# Substitutions in a minibinder against a BrnT family toxin

The target was a BrnT family toxin from Pseudomonadota, possibly a single domain of the full protein. Its site combined a hydrophobic patch, formed by strands and loops, with a largely charged rim and the nearby C-terminal helix.

Target sequence: MLIEFDPAKDAINRDKHKLSLMLASDFEWDTAQIEEDRSEYYDEQRFKATGYIGQRLYVLIFCMRGDTPRAISLRRAEKYEERRYAKA

Starting binder, a helical design of 73 residues: HEEEDREHRAFAAGLDEDELLELRASLHRRLEANQYLLRKPGSGEFAGIAERHISALKRQIVIAEAAIVRVRQ

Folding the sequences together gives this model.
């Protein structure tokens, strides 16, 4: 699936999480669990998707630009998030 | 759908009331998010994903509610 990202956000994500946002192009949306992201104040609506890239579970923060998702941040899921995903 | 629904019913049957209430709340949050995503104008591959999620989530909510009724009786 096509996904876009801001190069400035990609640089921040590589610094903070050691992952490129380009990896989100392999995100498995069909099995993803998506909720609205209400963790912080935002100028536009953001979503949190918990889903697989390959054999590992990730958390992707994204927003929509038209019908194309724009990746904002990407990190590996923590243990409690893996357990939550499995219970759902 | 039948195999999927059977798996969800089995999973829900193993949860206590507190876990079921949290599951139902999570399912509703996910349903709301996918409904927001579907409301964007235009069509595309992502809209199809949101539609499939909504359909599955509605069935899972019915299953969770049935399990809640059972544990309260």
């Amino acid at each position: 699936m096509l996904i876009e990202f801001d190069p400035a956000k990609d640089a921040i994500n590589r610094d903070k999480h050691k992952l490129s946002l380009m990896l989100a192009s392999d995100f498995e949306w069909d099995t993803a669990q998506i909720e609205e992201d209400r963790s912080e104040y935002y100028d536009e609506q953001r979503f949190k998707a918990t889903g697989y890239i390959g054999q590992r579970l990730y958390v992707l923060i994204f927003c929509m630009r038209g019908d194309t998702p724009r990746a904002i941040s990407l990190r590996r899921a923590e243990k409690y998030e893996e357990r939550r995903y499995a219970k759902a | 759908h039948e195999e999927e629904d059977r798996e969800h019913r089995a999973f829900a049957a193993g949860l206590d009331e507190d876990e079921l209430l949290e599951l139902r709340a999570s399912l509703h949050r996910r349903l709301e998010a996918n409904q927001y995503l579907l409301r964007k104008p235009g069509s595309g591959e992502f809209a199809g994903i949101a539609e499939r999620h909504i359909s599955a989530l509605k069935r899972q909510i019915v299953i969770a509610e049935a399990a809640i009724v059972r544990v309260r009786q």

All structures and binding effects described here were computed, and none was measured. In the starting model, binder helix 2 lay along target Q33 to E36 and reached target F47, F62 and M64, while helix 3 covered target M1, W29 and D30. Each mutant was compared with the parent, meaning the best design so far, and its substitutions were carried forward only where stated. Residues belong to the binder unless marked as the target's.

## Helices 2 and 3 on the strands and hydrophobic patch

R30→V replaced a helix 2 arginine that rested against target Q33. It was predicted to be very harmful, and the binder could no longer be placed reliably. Valine is short, β-branched and poorly suited to helices, so it may have lost reach toward the polar strand while weakening helix 2.

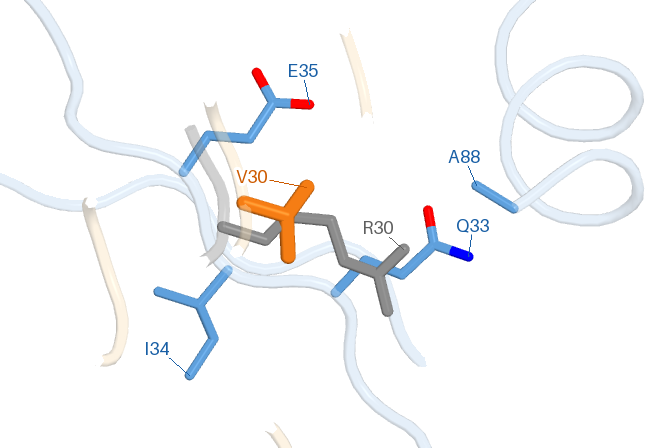
R30→V, with the old side chain gray, the new one orange, and target Q33, I34, E35 and A88 blue. The close-ups each come from a single predicted structure, whose polar contacts are dashed; the text follows the consensus of the predictions, so the two can differ.

In helix 3, I49→K changed a residue that lay against target M1 and W29. This mutant was predicted to be severely harmful. No dependable complex emerged, plausibly because lysine brought a charge to a surface of methionine and tryptophan.

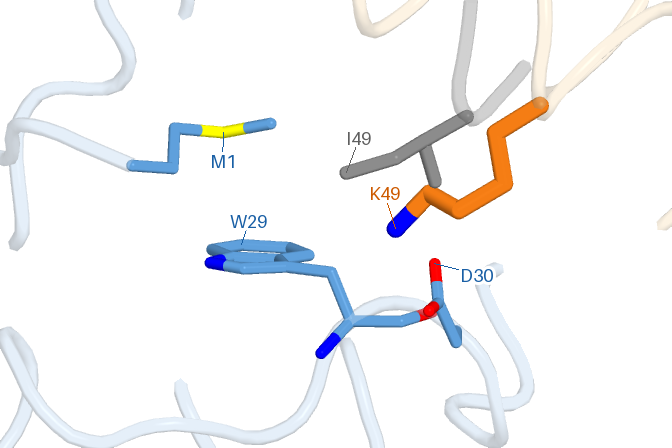
I49→K beside target M1, W29 and D30.

L23→Y + I49→Y put tyrosines in place of a helix 2 leucine that grazed target K87 and A88 and the isoleucine on target M1 and W29. The pair was predicted to be very harmful, leaving the binding mode uncertain. Either ring may have been too bulky.

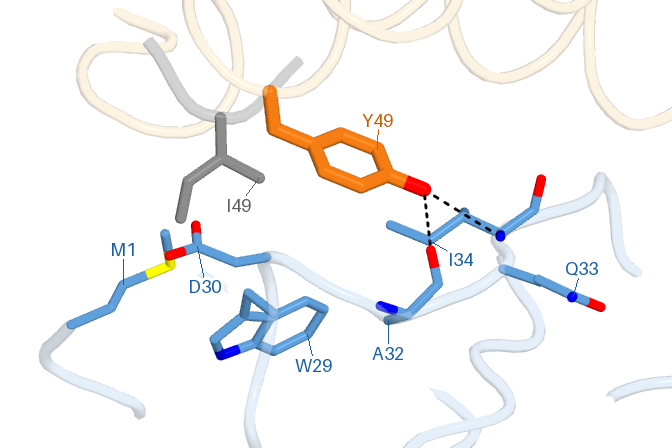
I49→Y near target M1, W29, D30 and I34.

F46→W + R52→G altered helix 3, where F46 nestled among target M1, W29, F62 and M64, and R52 formed a salt bridge with target D30. The predicted effect was strongly harmful. W46 kept the same partners, but G52 made no lasting contact, and the bridge from E32 to target R38 also disappeared. Lost charge pairing, a more flexible helix or the larger ring could each have contributed.

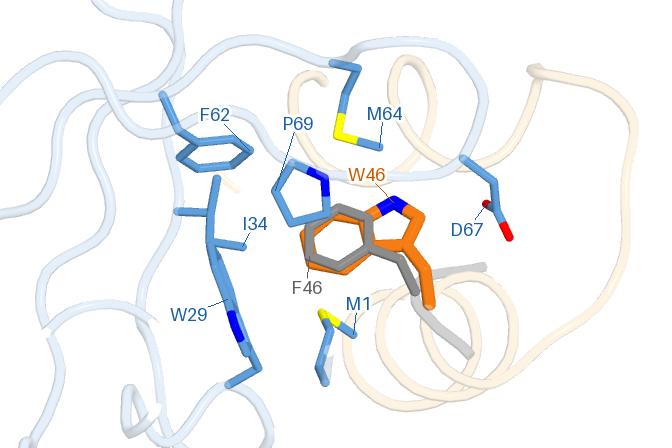
F46→W among target M1, W29, F62 and M64.

L37→W + I49→F enlarged two hydrophobic residues: L37 of helix 2, seated on target I34, F47, F62 and M64, and I49, on target M1 and W29. Together they were predicted to be very harmful. No reliable placement was found, suggesting that the patch lacked room for one or both rings.

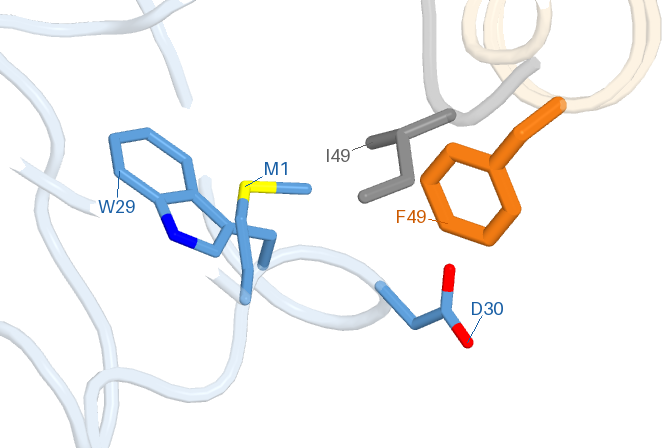
I49→F, overlaid on the parent's pose, near target M1, W29 and D30.

R30→E + I49→E made acids of the residues touching target Q33 and target M1 and W29, respectively. The combination was predicted to be severely harmful and gave no trustworthy complex. Repulsion from target E35 and D30 was a possible cause, as was the loss of hydrophobic cover at position 49.

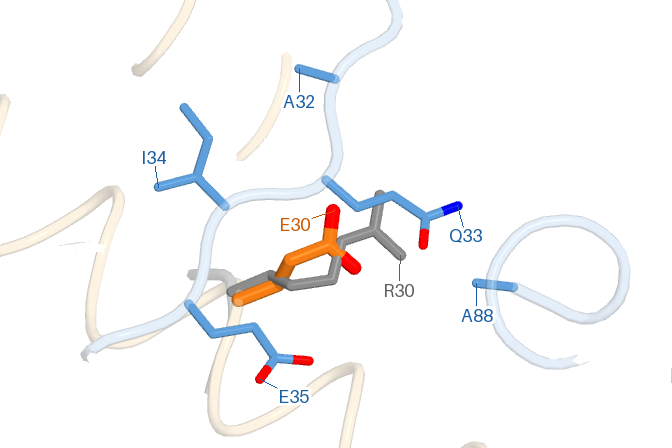
R30→E facing target Q33, I34 and E35.

## The rim of the site

H8→F + S26→N changed a helix 1 histidine with no consistent target contact and a helix 2 serine that brushed target E35. This pair was predicted to be very harmful. The binder's position became uncertain, which the sparse original contacts did not explain.

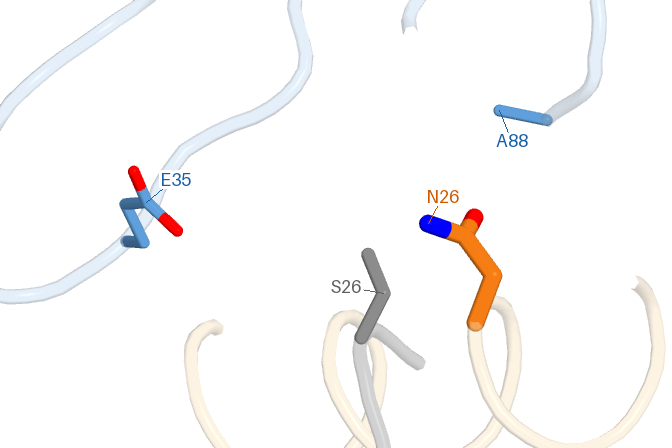
S26→N near target E35 and A88.

E45→F replaced a helix 3 glutamate lying against target M1, and was predicted to be harmful. The ring reached target M1, W29 and P69, but neighboring F46 lost its contact with target M1. The two phenylalanines may have competed for the same surface, so the added contacts brought no net gain.

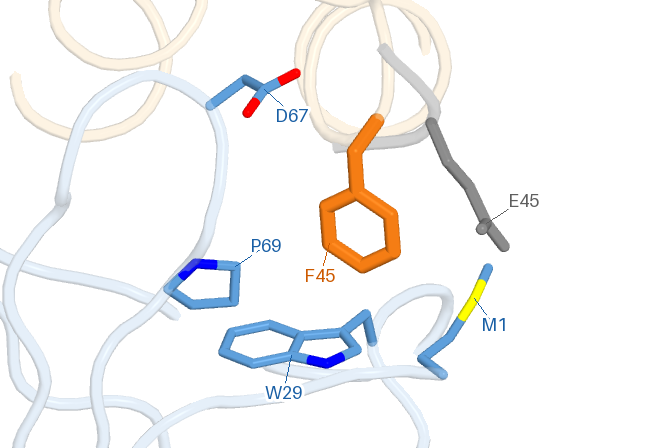
E45→F beside target M1, W29 and P69.

R30→Q exchanged the arginine on target Q33 for a neutral amide. The substitution was predicted to be helpful, and this mutant became the parent. Q30 still met target Q33, and L23 now settled against target A88. Glutamine probably offered the reach and helix compatibility that valine lacked, with less bulk than arginine and without glutamate's negative charge.

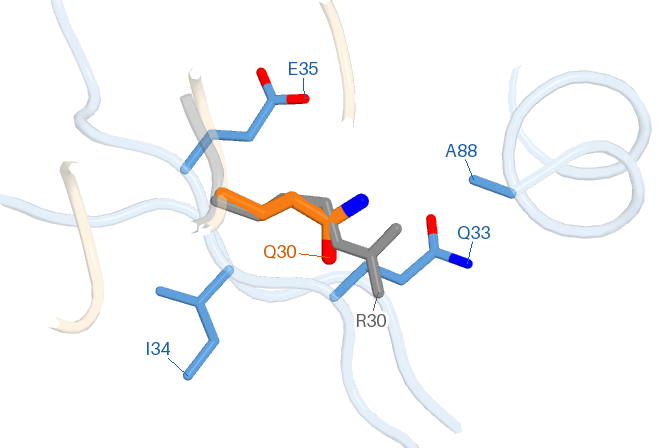
R30→Q alongside target Q33, I34, E35 and A88.

F11→Y + G42→H involved a helix 1 ring resting on target K87 and a loop glycine skimming target D67. The pair was predicted to be harmless but no improvement, and was not kept. Y11 retained the packing and hydrogen-bonded to the backbone of target K87, while H42 hydrogen-bonded to target D67. Such peripheral bonds may do little more than replace bonds to water.

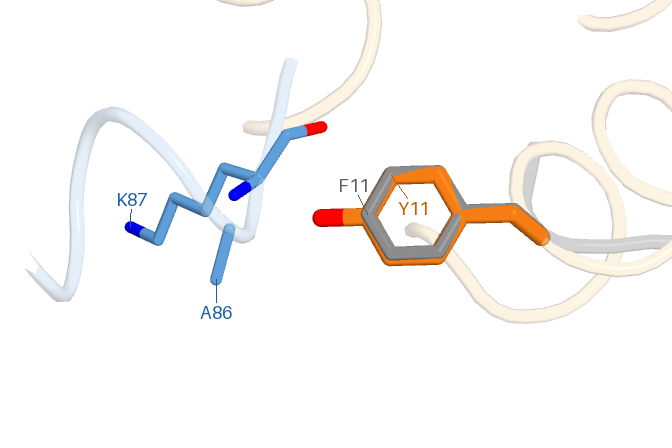
F11→Y next to target A86 and K87.

Q30→R + A33→V restored arginine opposite target Q33 and enlarged a helix 2 alanine that fitted against target I34, E35 and F47. This was predicted to be strongly harmful. V33 additionally touched target E36, but R29 lost its packing and salt bridge with target E35, and L23 no longer rested on target A88. Valine may have wedged the helix away from the strand, although undoing the favorable Q30 probably contributed too.

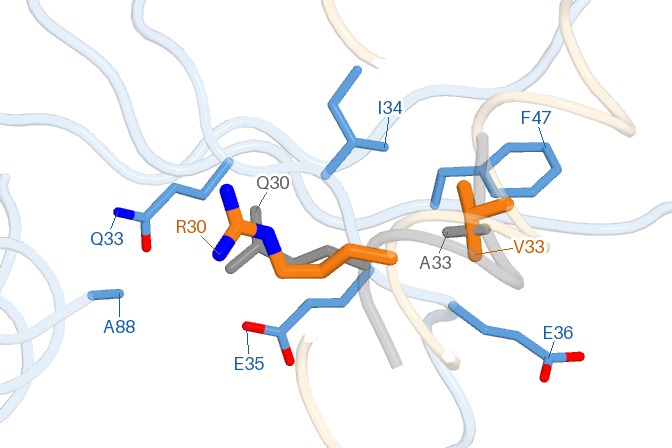
Q30→R + A33→V against target Q33, I34, E35, E36 and F47.

## Outer helix positions and the target's loops

G48→A added a methyl group at a helix 3 position with no regular target partner. It was predicted to be harmless, with no advantage, so the parent stood. A48 also stayed clear of the target, and I49 lost contact with target M1, suggesting that this particular contact was dispensable.

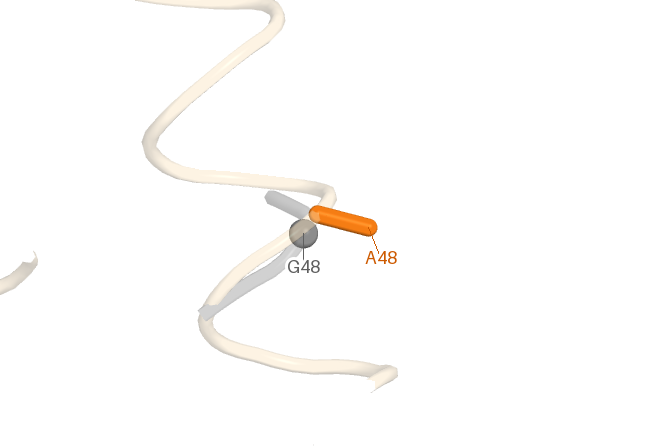
G48→A, with no target residue close enough to be drawn.

L21→V shortened a helix 2 residue outside the interface. The change was predicted to be harmless and was not carried forward. V21 likewise found no partner, which probably explained the lack of effect.

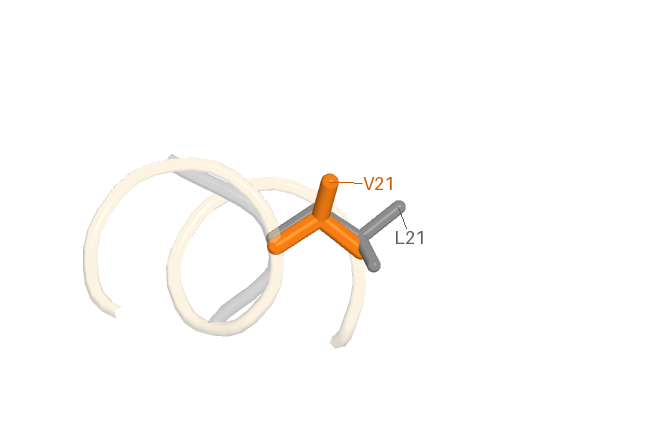
L21→V, with no target residue in drawing range.

K40→R replaced a lysine near the end of helix 2 that lightly touched target M64. The prediction was a harmless exchange, and the parent was retained. R40 leaned on target M64 and hydrogen-bonded to the backbone of target G66, but ordering a long, flexible side chain may have offset those gains.

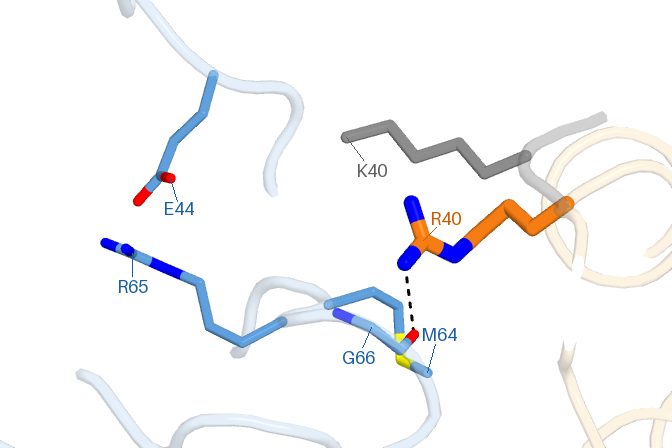
K40→R near target M64, R65 and G66.

## The target's C-terminus and the binder's helix 2–helix 3 hairpin

F11→L + S43→G removed the ring on target K87 and a loop serine linked to target D67 by a backbone hydrogen bond. Predicted to be helpful, both substitutions passed into the parent. L11 only grazed target A86, and G43 only grazed target D67. Elsewhere, however, L15 came to rest on target K87, S26 hydrogen-bonded to target E35, and Y36 hydrogen-bonded to target Q45. The smaller residues may have let helix 2 seat better, though neither could be credited alone.

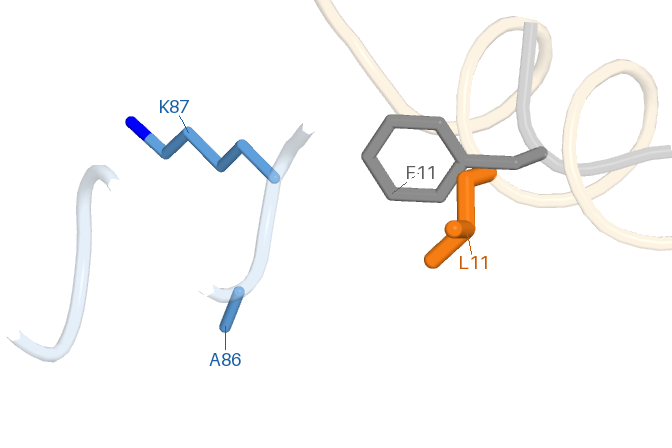
F11→L beside target A86 and K87.

Q30→R + H53→N changed the glutamine on target Q33 and a helix 3 histidine that hydrogen-bonded to the backbone of target W29 and D30. The mutant was predicted to be very harmful. R30 still met target Q33, but N53 merely brushed target A32, and target E35 lost its hydrogen bond from S26 and its packing with R29. Asparagine was perhaps too short to reach the backbone, compounding the reversal at position 30.

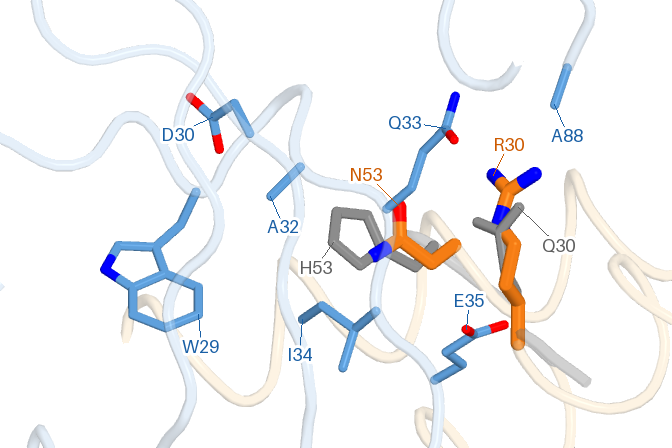
Q30→R + H53→N with target W29, D30, A32, Q33 and E35.

H8→F + K40→E altered residues that, in this parent, made glancing contact with target A88 and Q45, respectively. The pair was predicted to be harmless, without benefit, and was left behind. F8 lay against target A88 and E40 against target M64, while L11 replaced L15 on target K87. Position 40 had now accepted either charge, suggesting that its aliphatic stem was what met the methionine.

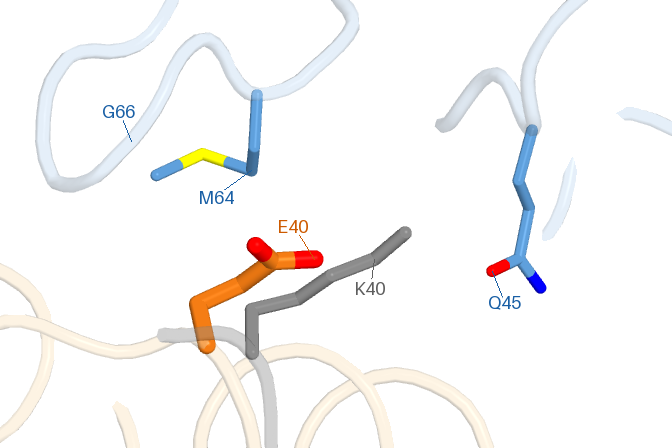
K40→E near target Q45, M64 and G66.

Q30→R + H53→I paired arginine opposite target Q33 with a hydrophobic replacement for the histidine bonded to the backbone of target W29 and D30. It was predicted to be severely harmful, and no convincing bound arrangement remained. Isoleucine's side chain cannot form hydrogen bonds, a likely cost that could not be separated from that of R30.

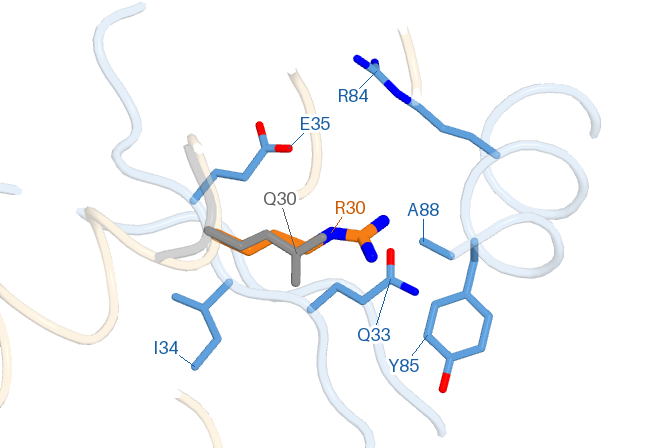
Q30→R, overlaid on the parent's pose, near target Q33, E35, Y85 and A88.

P41→A + A50→L replaced a proline at the end of helix 2, which skimmed target G66 and D67, and a helix 3 alanine without a stable target contact. The pair was predicted to be helpful and was adopted. A41 lightly touched target M64 and D67, and L50 just reached target I34. Meanwhile, Q30 gained packing against target E35, and F46 against target P69. A more regular helix end or better filling between the helices may have adjusted the fit, but neither substitution was tested alone.

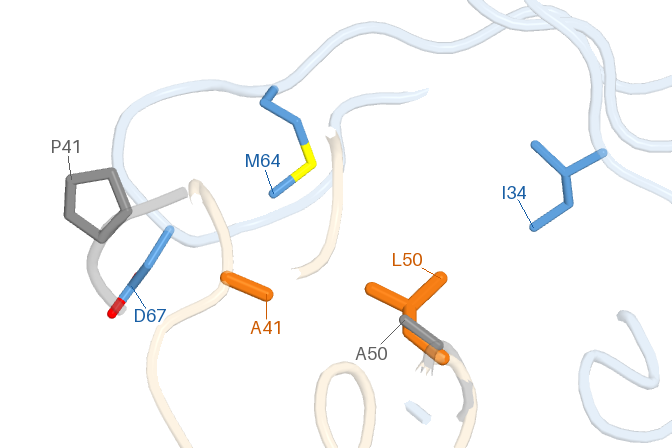
P41→A + A50→L, with the old binder overlaid on the new pose, near target I34, M64 and D67.

## The whole interface

The best design carried F11→L + R30→Q + P41→A + S43→G + A50→L. It was predicted to be far better than the starting binder, and its interface was modelled with confidence.

Final sequence: HEEEDREHRALAAGLDEDELLELRASLHRQLEANQYLLRKAGGGEFAGILERHISALKRQIVIAEAAIVRVRQ

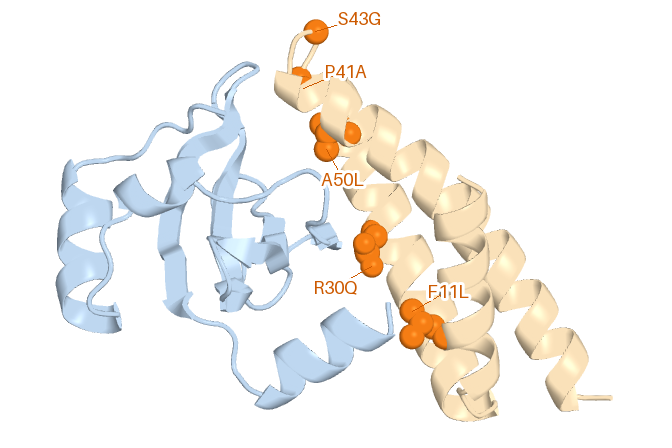
The final complex, with the target pale blue, the binder pale orange, and side chains that differ from the start as orange spheres.

The predictions favored a closely fitted hydrophobic center: small A33 against target I34, E35 and F47, aromatic Y36 on target Q45 and F47, and aliphatic L37 on target I34, F47, F62 and M64. From helix 3, aromatic F46 covered target M1, W29, F62, M64 and P69, while aliphatic I49 lay on target W29 and D30.

Around that center, they favored polar side chains matched to the rim. S26, R29 and neutral Q30 gathered around target E35, and H53 hydrogen-bonded to the backbone of target W29 and D30. Salt bridges joined E19 to target K87, R29 to target E35, E32 to target R38 and R52 to target D30, while L15 and L23 covered the target's C-terminus.

The predictions argued against valine or a return to arginine at position 30, lysine at 49 and phenylalanine at 45. Paired substitutions also cautioned, less directly, against enlarging positions 33, 37, 46 or 49 and against giving up S26, R52 or H53. Extra contacts at peripheral positions did little on their own. The favored mutants preserved the central side chains and appeared to let residues already near the target fit it more closely.